Mutating a nanobody against a conjugal transfer protein

Target, a conjugal transfer protein or one domain of it: MATTQLIQRDMGRTMLIVKANGGTVTVEKKAGDSWVVTDTLAKDGGYLLELGSSYTRITPTAGAYFEVTR

Starting nanobody: QVQLVESGGGVVQTGDSLMLSCTVSGHISSRYILGWFRQTPRKQREFVAAITGNGELTIYGNSVKGRFTVSRDNAKNMVYLRMNSLKPEDTAVYFCAVSTLKTVLLEDPGDWDYWGQGTQVTVSS

In silico complex, binder last:
């Protein structure tokens, strides 16, 4: 994924694979009508994220790439 | 807090199987991640496997995928690592670990909060 993805989980963890390519992958949680940055991922690798029930927005910047897996 | 004690290490032959156990004491949230790392002399700790506290996900390092299985026994607060088709390259000290973070870079030992003391596994050729 090279573009913003919107995901939602009730509980549990989600696997996110990041290739930063000199950029970052930003993780945001929906809080009311706003989005709050919870993580800025700049290292390559597999991240195991606890997402909760609110919407999560994942945005790559500056040529970064990510995949969501399970 | 959380305390971890590994057991089950030993000396085995190439091709053998071995099961490591990790006794986890203290409060364990279903949201924690439990896992295994290994380390050889002169190398950084290498991620081996992880399992979520609720048991829903298991993740493996590329070098062990298909040979190793991580599992839990919720009733006994135990984490296991079954190692099949062992190779001399699997020789290492194996550590049990726990992460309490909401976002964990699995391969980064710095993202893991609690560690056991390790158990030696030696695979003879």
């Amino acid at each position: 994924m090279a573009t913003t993805q919107l995901i939602q989980r009730d509980m549990g963890r989600t696997m996110l694979i990041v290739k930063a390519n000199g950029g970052t992958v930003t993780v945001e949680k929906k809080a009311g009508d706003s989005w709050v940055v919870t993580d800025t991922l700049a290292k390559d690798g597999g991240y195991l994220l606890e997402l909760g029930s609110s919407y999560t927005r994942i945005t790559p910047t500056a040529g970064a790439y990510f995949e969501v897996t399970r | 807090q959380v305390q971890l004690v590994e057991s089950g290490g030993g000396v085995v032959q190439t091709g053998d199987s071995l099961m490591l156990s990790c006794t986890v004491s203290g409060h364990i949230s279903s949201r924690y991640i439990l896992g295994w790392f290994r380390q050889t002399p002169r190398k950084q700790r290498e991620f081996v496997a992880a399992i979520t506290g609720n048991g829903e996900l298991t993740i493996y390092g590329n070098s062990v995928k298909g040979r190793f299985t991580v599992s839990r026994d919720n009733a006994k607060n135990m984490v296991y690592l079954r190692m099949n088709s062992l190779k001399p390259e699997d020789t290492a000290v194996y550590f049990c670990a726990v992460s309490t973070l909401k976002t964990v870079l699995l391969e980064d030992p710095g993202d893991w909060d609690y560690w056991g003391q390790g158990t030696q596994v030696t695979v003879s050729s």

Numbering runs sequentially along each chain, with no antibody scheme. All structures and binding effects here were inferred by computation, not observed.

The site lay mainly on target strands, at R13 to M15, D39, L41 and G45 to E50, with loop residues including K43 and R70. The binder's CDR3 ran alongside one strand, K102, V104 and L106 pairing backbone to backbone with target E50, L48 and G46. CDR1 and CDR2 gathered around target R13 and L48.

In trial 1, the E56R variant was predicted to bind more tightly than the starting design. In CDR2, E56 had only grazed target G12 and R70, and arginine made no steady contact. Elsewhere, binder E107 gained a hydrogen bond to the target G46 backbone, while binder T52 left target R13. The charge reversal may have helped, but local contacts did not explain the gain. E56R became the running best.

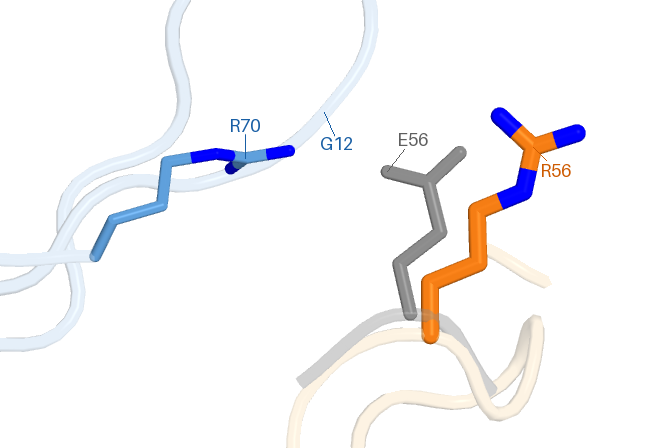
E56R near target G12 and R70, with the old side chain gray, the new one orange and target residues blue. These views use one predicted model apiece and draw its polar contacts as dashes; the description keeps to bonds found in a majority of the models.

After K102R/L105K in trial 2, the binder showed a large predicted loss in affinity relative to the running best. In CDR3, K102 had bonded to target R13 and E50 through backbone hydrogen bonds, and L105 had rested against target K43, G45 and Y47. No reliable pose emerged, and this trial could not separate the mutations.

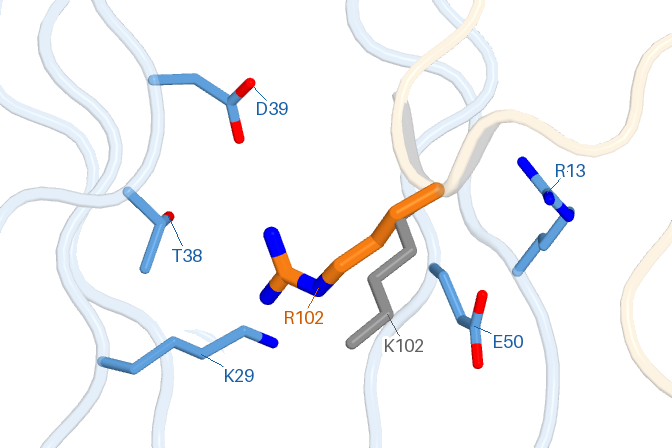
K102R overlaid on the earlier pose, near target R13, D39 and E50.

In trial 3, the computed outcome for K102R alone, against the running best, was a wash. Arginine kept the same hydrogen bonds and the packing against target E50, as suits another long, positive side chain. This pointed to L105K as the trouble in trial 2. K102 stayed.

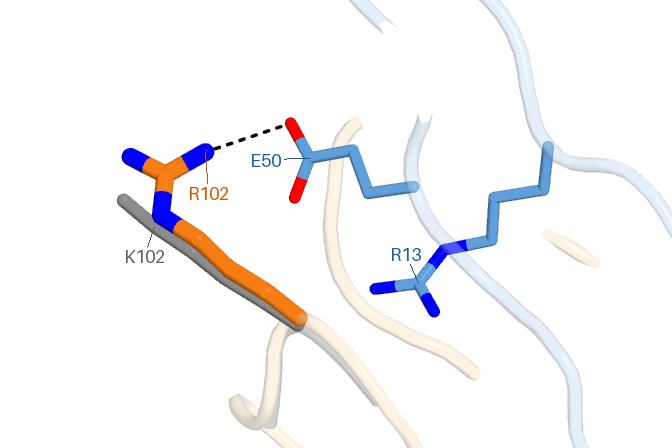
K102R beside target R13 and E50.

In trial 4, I33Q performed worse than the running best in the prediction. This CDR1 isoleucine had packed against target R13 and L48. Glutamine did too, adding a hydrogen bond to R13, and binder T52 regained its R13 contact. Perhaps placing an amide against leucine cost more than the bond repaid. I33 stayed.

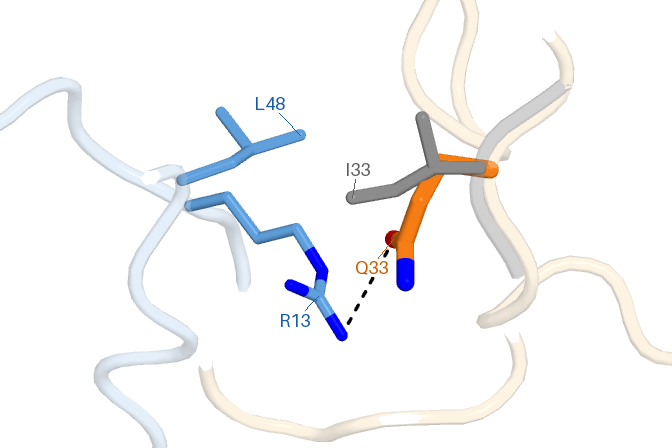
I33Q beside target R13 and L48.

In trial 5, predicted binding after L105K alone deteriorated sharply, with no dependable pose. Leucine had offered a nonpolar surface to the target's Y47 ring and K43 chain, and lysine probably brought unwelcome charge near K43. The running best stood.

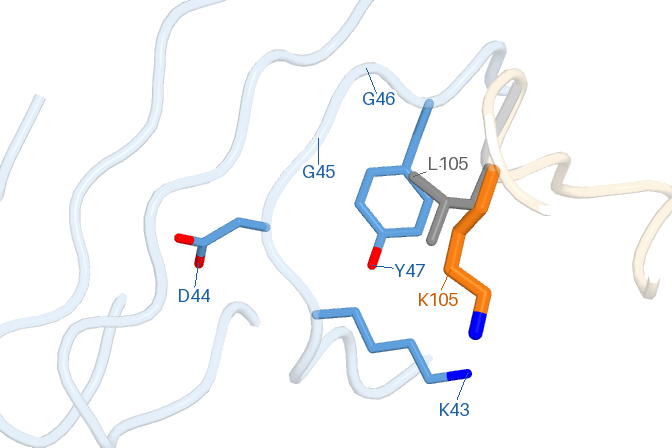
L105K overlaid on the earlier pose, near target K43, G45 and Y47.

In trial 6, V104E was expected to bind far less tightly than the running best and was dropped. The CDR3 valine had paired its backbone with target L48, whereas the variant could not be placed with confidence. Valine's beta branching favors a strand conformation, which glutamate may have supported less well.

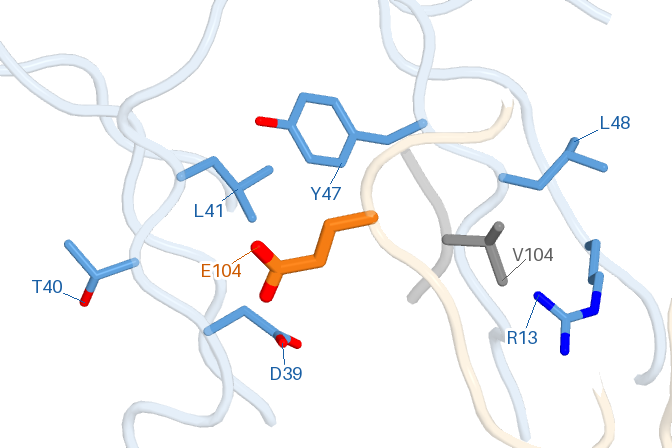
V104E overlaid on the earlier pose, near target R13, Y47 and L48.

After L105M in trial 7, modelled affinity fell far below that of the running best. Methionine still touched target K43 and Y47 but missed G45, and binder E107 lost its bond to target G46. Being nonpolar was apparently not enough, and leucine's branched shape seemed to matter. L105 stayed.

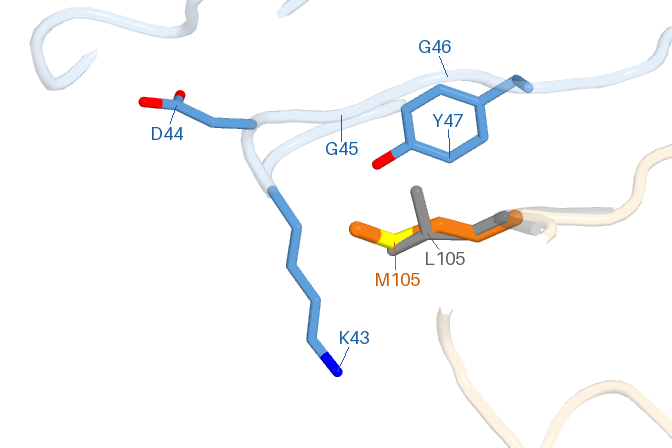
L105M beside target K43, G45 and Y47.

In trial 8, the predicted outcome for L57M/L105K was a large loss against the running best. Binder L57, in CDR2, had leaned on target R70, but the variant had no trustworthy pose. L105K alone had done as poorly, so little could be learned about M57.

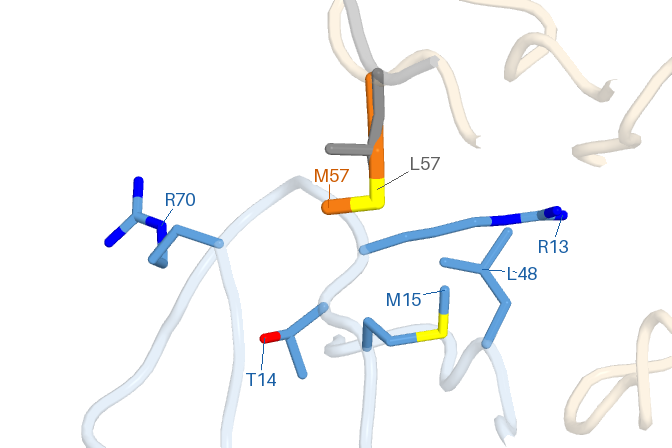
L57M near target R13, T14 and R70.

In trial 9, R31T/L105K was computed to perform far worse than the running best, again without a convincing pose. In CDR1, R31 had made a salt bridge with target E50 and a backbone hydrogen bond to target R13. Threonine could not form that bridge, but L105K obscured its effect.

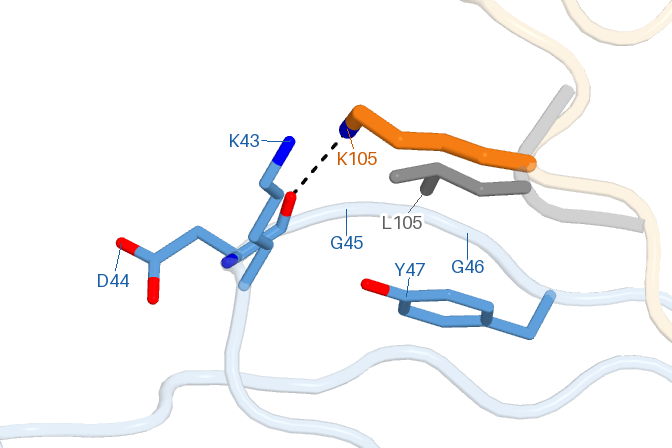
L105K near target K43, G45 and Y47.

In trial 10, modelled binding after R31L/E107Q deteriorated greatly. The pose shifted, with L31 lying against target R13, T14 and M15 in place of arginine's polar contacts, and Q107 no longer holding target G46. Binder I33 lost its packing on target R13, K102 its bond to R13, and I59 its contact with target L48. Neither mutation could be singled out, and neither was kept.

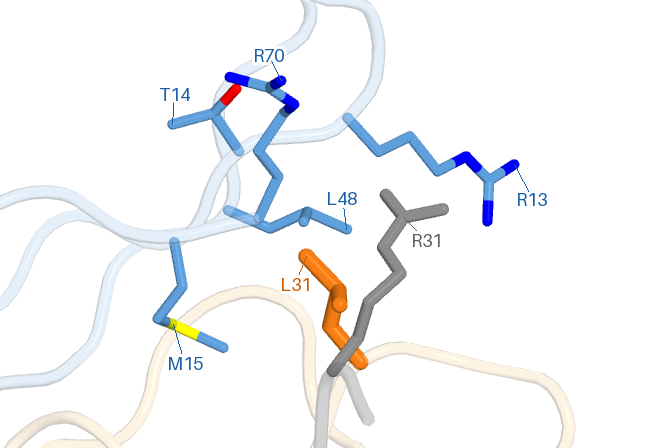
R31L near target R13, T14 and M15, with the old binder overlaid on the new pose.

In trial 11, L57I/V104L was predicted to bind much less tightly than the running best. No credible pose remained to show the former contacts with target R70 and L48. Like glutamate, leucine at 104 lacks beta branching, a possible shared cause, although L57I may have contributed. Both were dropped.

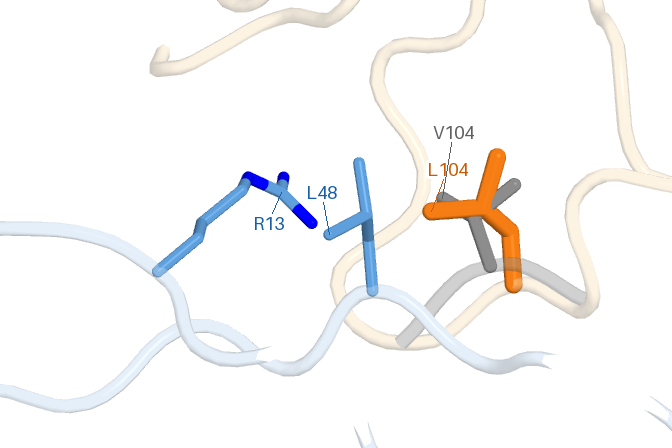
V104L overlaid on the earlier pose, near target R13 and L48.

After R31L/L101I in trial 12, the binder showed a steep computed drop in affinity from the running best, and its placement was uncertain. Binder R31 and the CDR3 residue L101 had each held target R13 through a backbone hydrogen bond. Either mutation might have disturbed that arrangement, and neither was kept.

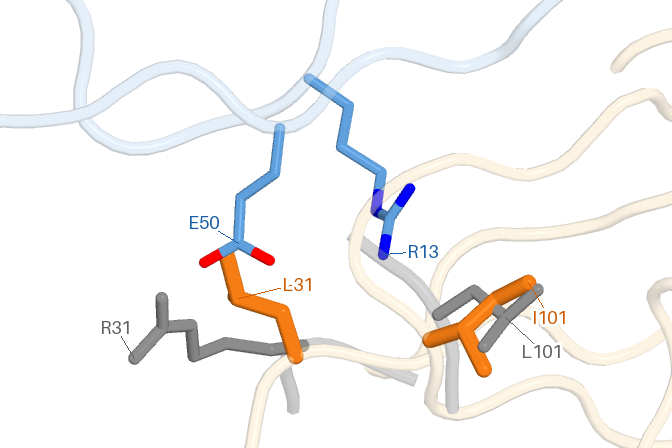
R31L/L101I overlaid on the earlier pose, near target R13 and E50.

In trial 13, the expected outcome for L106Q was a heavy loss against the running best, with no reliable pose. The CDR3 leucine had packed against target M15 and L48 while its backbone paired with G46. A polar amide probably suited this greasy patch poorly. L106 stayed.

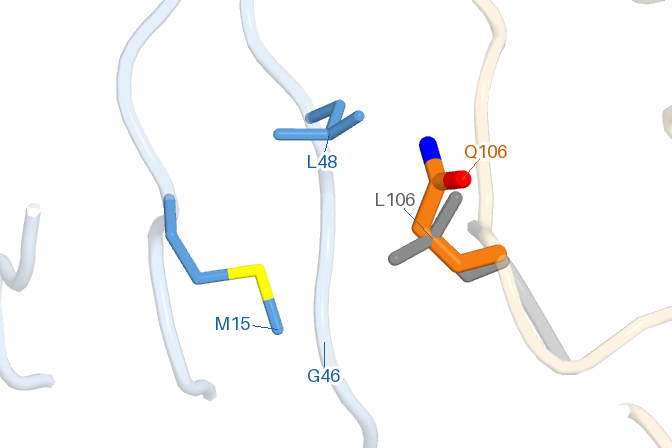
L106Q overlaid on the earlier pose, near target M15, G46 and L48.

In trial 14, L105S performed far worse than the running best in the model and was set aside. It yielded no dependable pose. Small, polar serine presumably could not cover target K43, G45 and Y47 as leucine had.

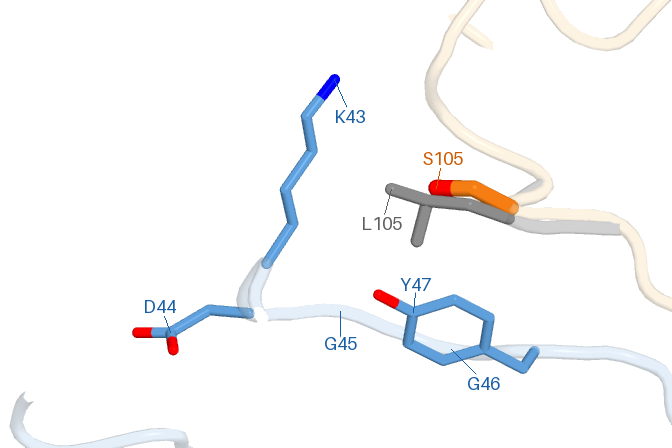
L105S overlaid on the earlier pose, near target K43, G45 and Y47.

In trial 15, predicted binding after R31T/I33V improved. T31 kept the backbone bond to target R13 and replaced the E50 salt bridge with packing, while V33 still met target R13 and L48. Binder T52 returned to R13, and binder L57 reached target T14. Smaller CDR1 side chains may have let CDR2 settle closer, though neither mutation could be credited alone. Both joined E56R in the new running best.

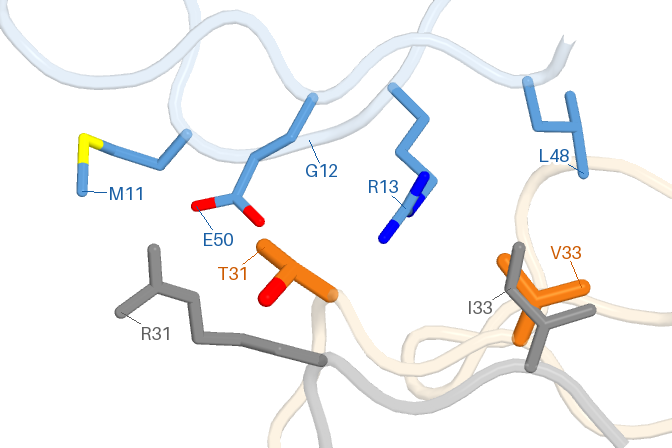
R31T/I33V beside target R13, L48 and E50.

In trial 16, L105K on this new background was expected to bind far less tightly than the running best. Lysine touched target K43 and Y47 and hydrogen bonded to the D44 backbone, but missed G45. Binder D108 lost its salt bridge with target K43, and binder T31 and K102 lost their bonds to target R13. The new bond apparently could not offset these losses, and L105 stayed.

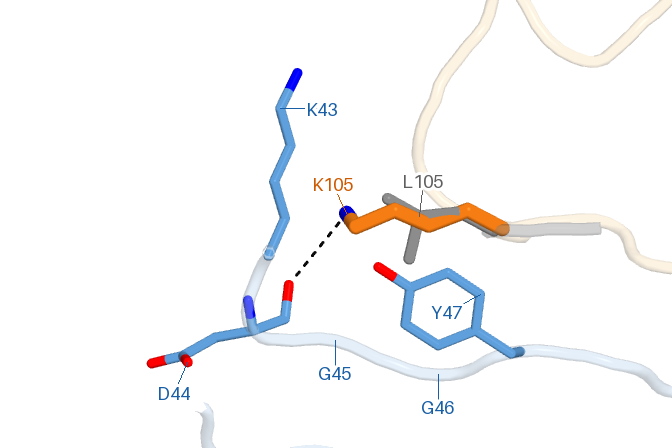
L105K beside target K43, D44 and Y47.

After K102R in trial 17, predicted affinity was about level with the running best. Contacts with target R13 and E50 were again unchanged, plausibly because they depended largely on backbone. The mutation was not adopted.

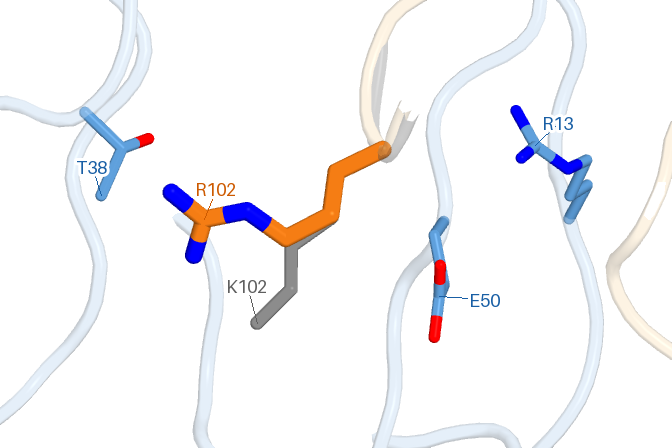
K102R beside target R13 and E50.

In trial 18, the computed outcome for L106N was a large loss against the running best, without a convincing pose. As with glutamine, an amide seemed a poor substitute for leucine against target M15 and L48. L106 stayed.

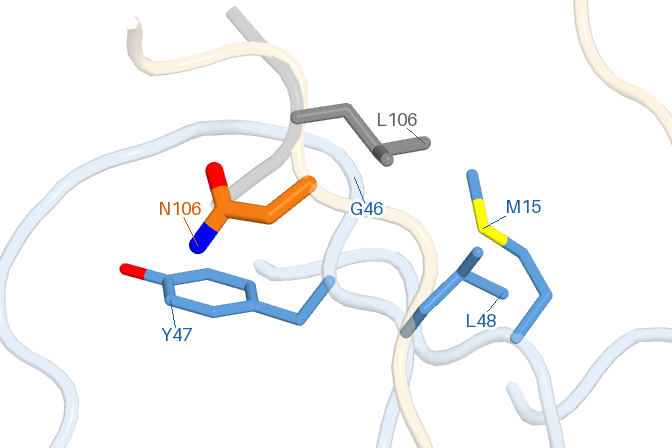
L106N overlaid on the earlier pose, near target M15, G46 and L48.

The overall best design carried R31T/I33V/E56R: QVQLVESGGGVVQTGDSLMLSCTVSGHISSTYVLGWFRQTPRKQREFVAAITGNGRLTIYGNSVKGRFTVSRDNAKNMVYLRMNSLKPEDTAVYFCAVSTLKTVLLEDPGDWDYWGQGTQVTVSS

It was predicted to bind far better than the start, with moderate confidence in its interface. In this model, binder R56 formed a salt bridge with target D10, a contact not seen in trial 1.

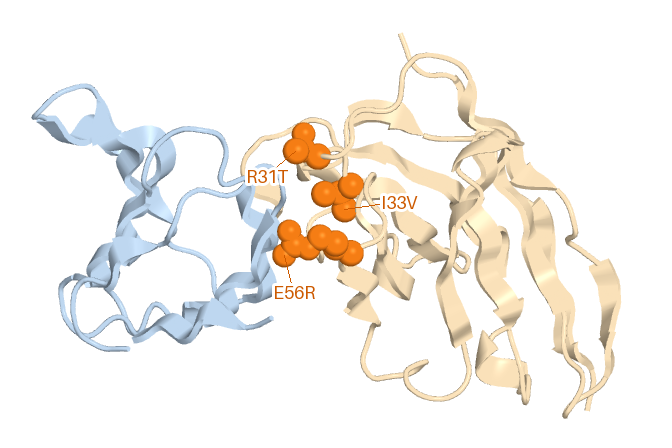
The final complex, target pale blue and binder pale orange, with side chains that differ from the start as orange spheres.

For this target, the predictions favor a CDR3 that pairs its backbone with target G46, L48 and E50. They favor valine at binder 104, leucine at 105 against target K43, G45 and Y47, and leucine at 106 against target M15 and L48. Binder 102 accepts lysine or arginine. The hydrogen bond from binder T103 to target D39 and the salt bridge from binder D108 to target K43 were retained but never tested by mutation.

Around target R13, the predictions favor a compact threonine and valine together at binder 31 and 33, with arginine at 56 near target D10. They argue against glutamine at binder 33, glutamate at 104, amides at 106, and lysine, serine or even methionine at 105. Here, an extra hydrogen bond did not appear to make up for losing well-fitted nonpolar packing.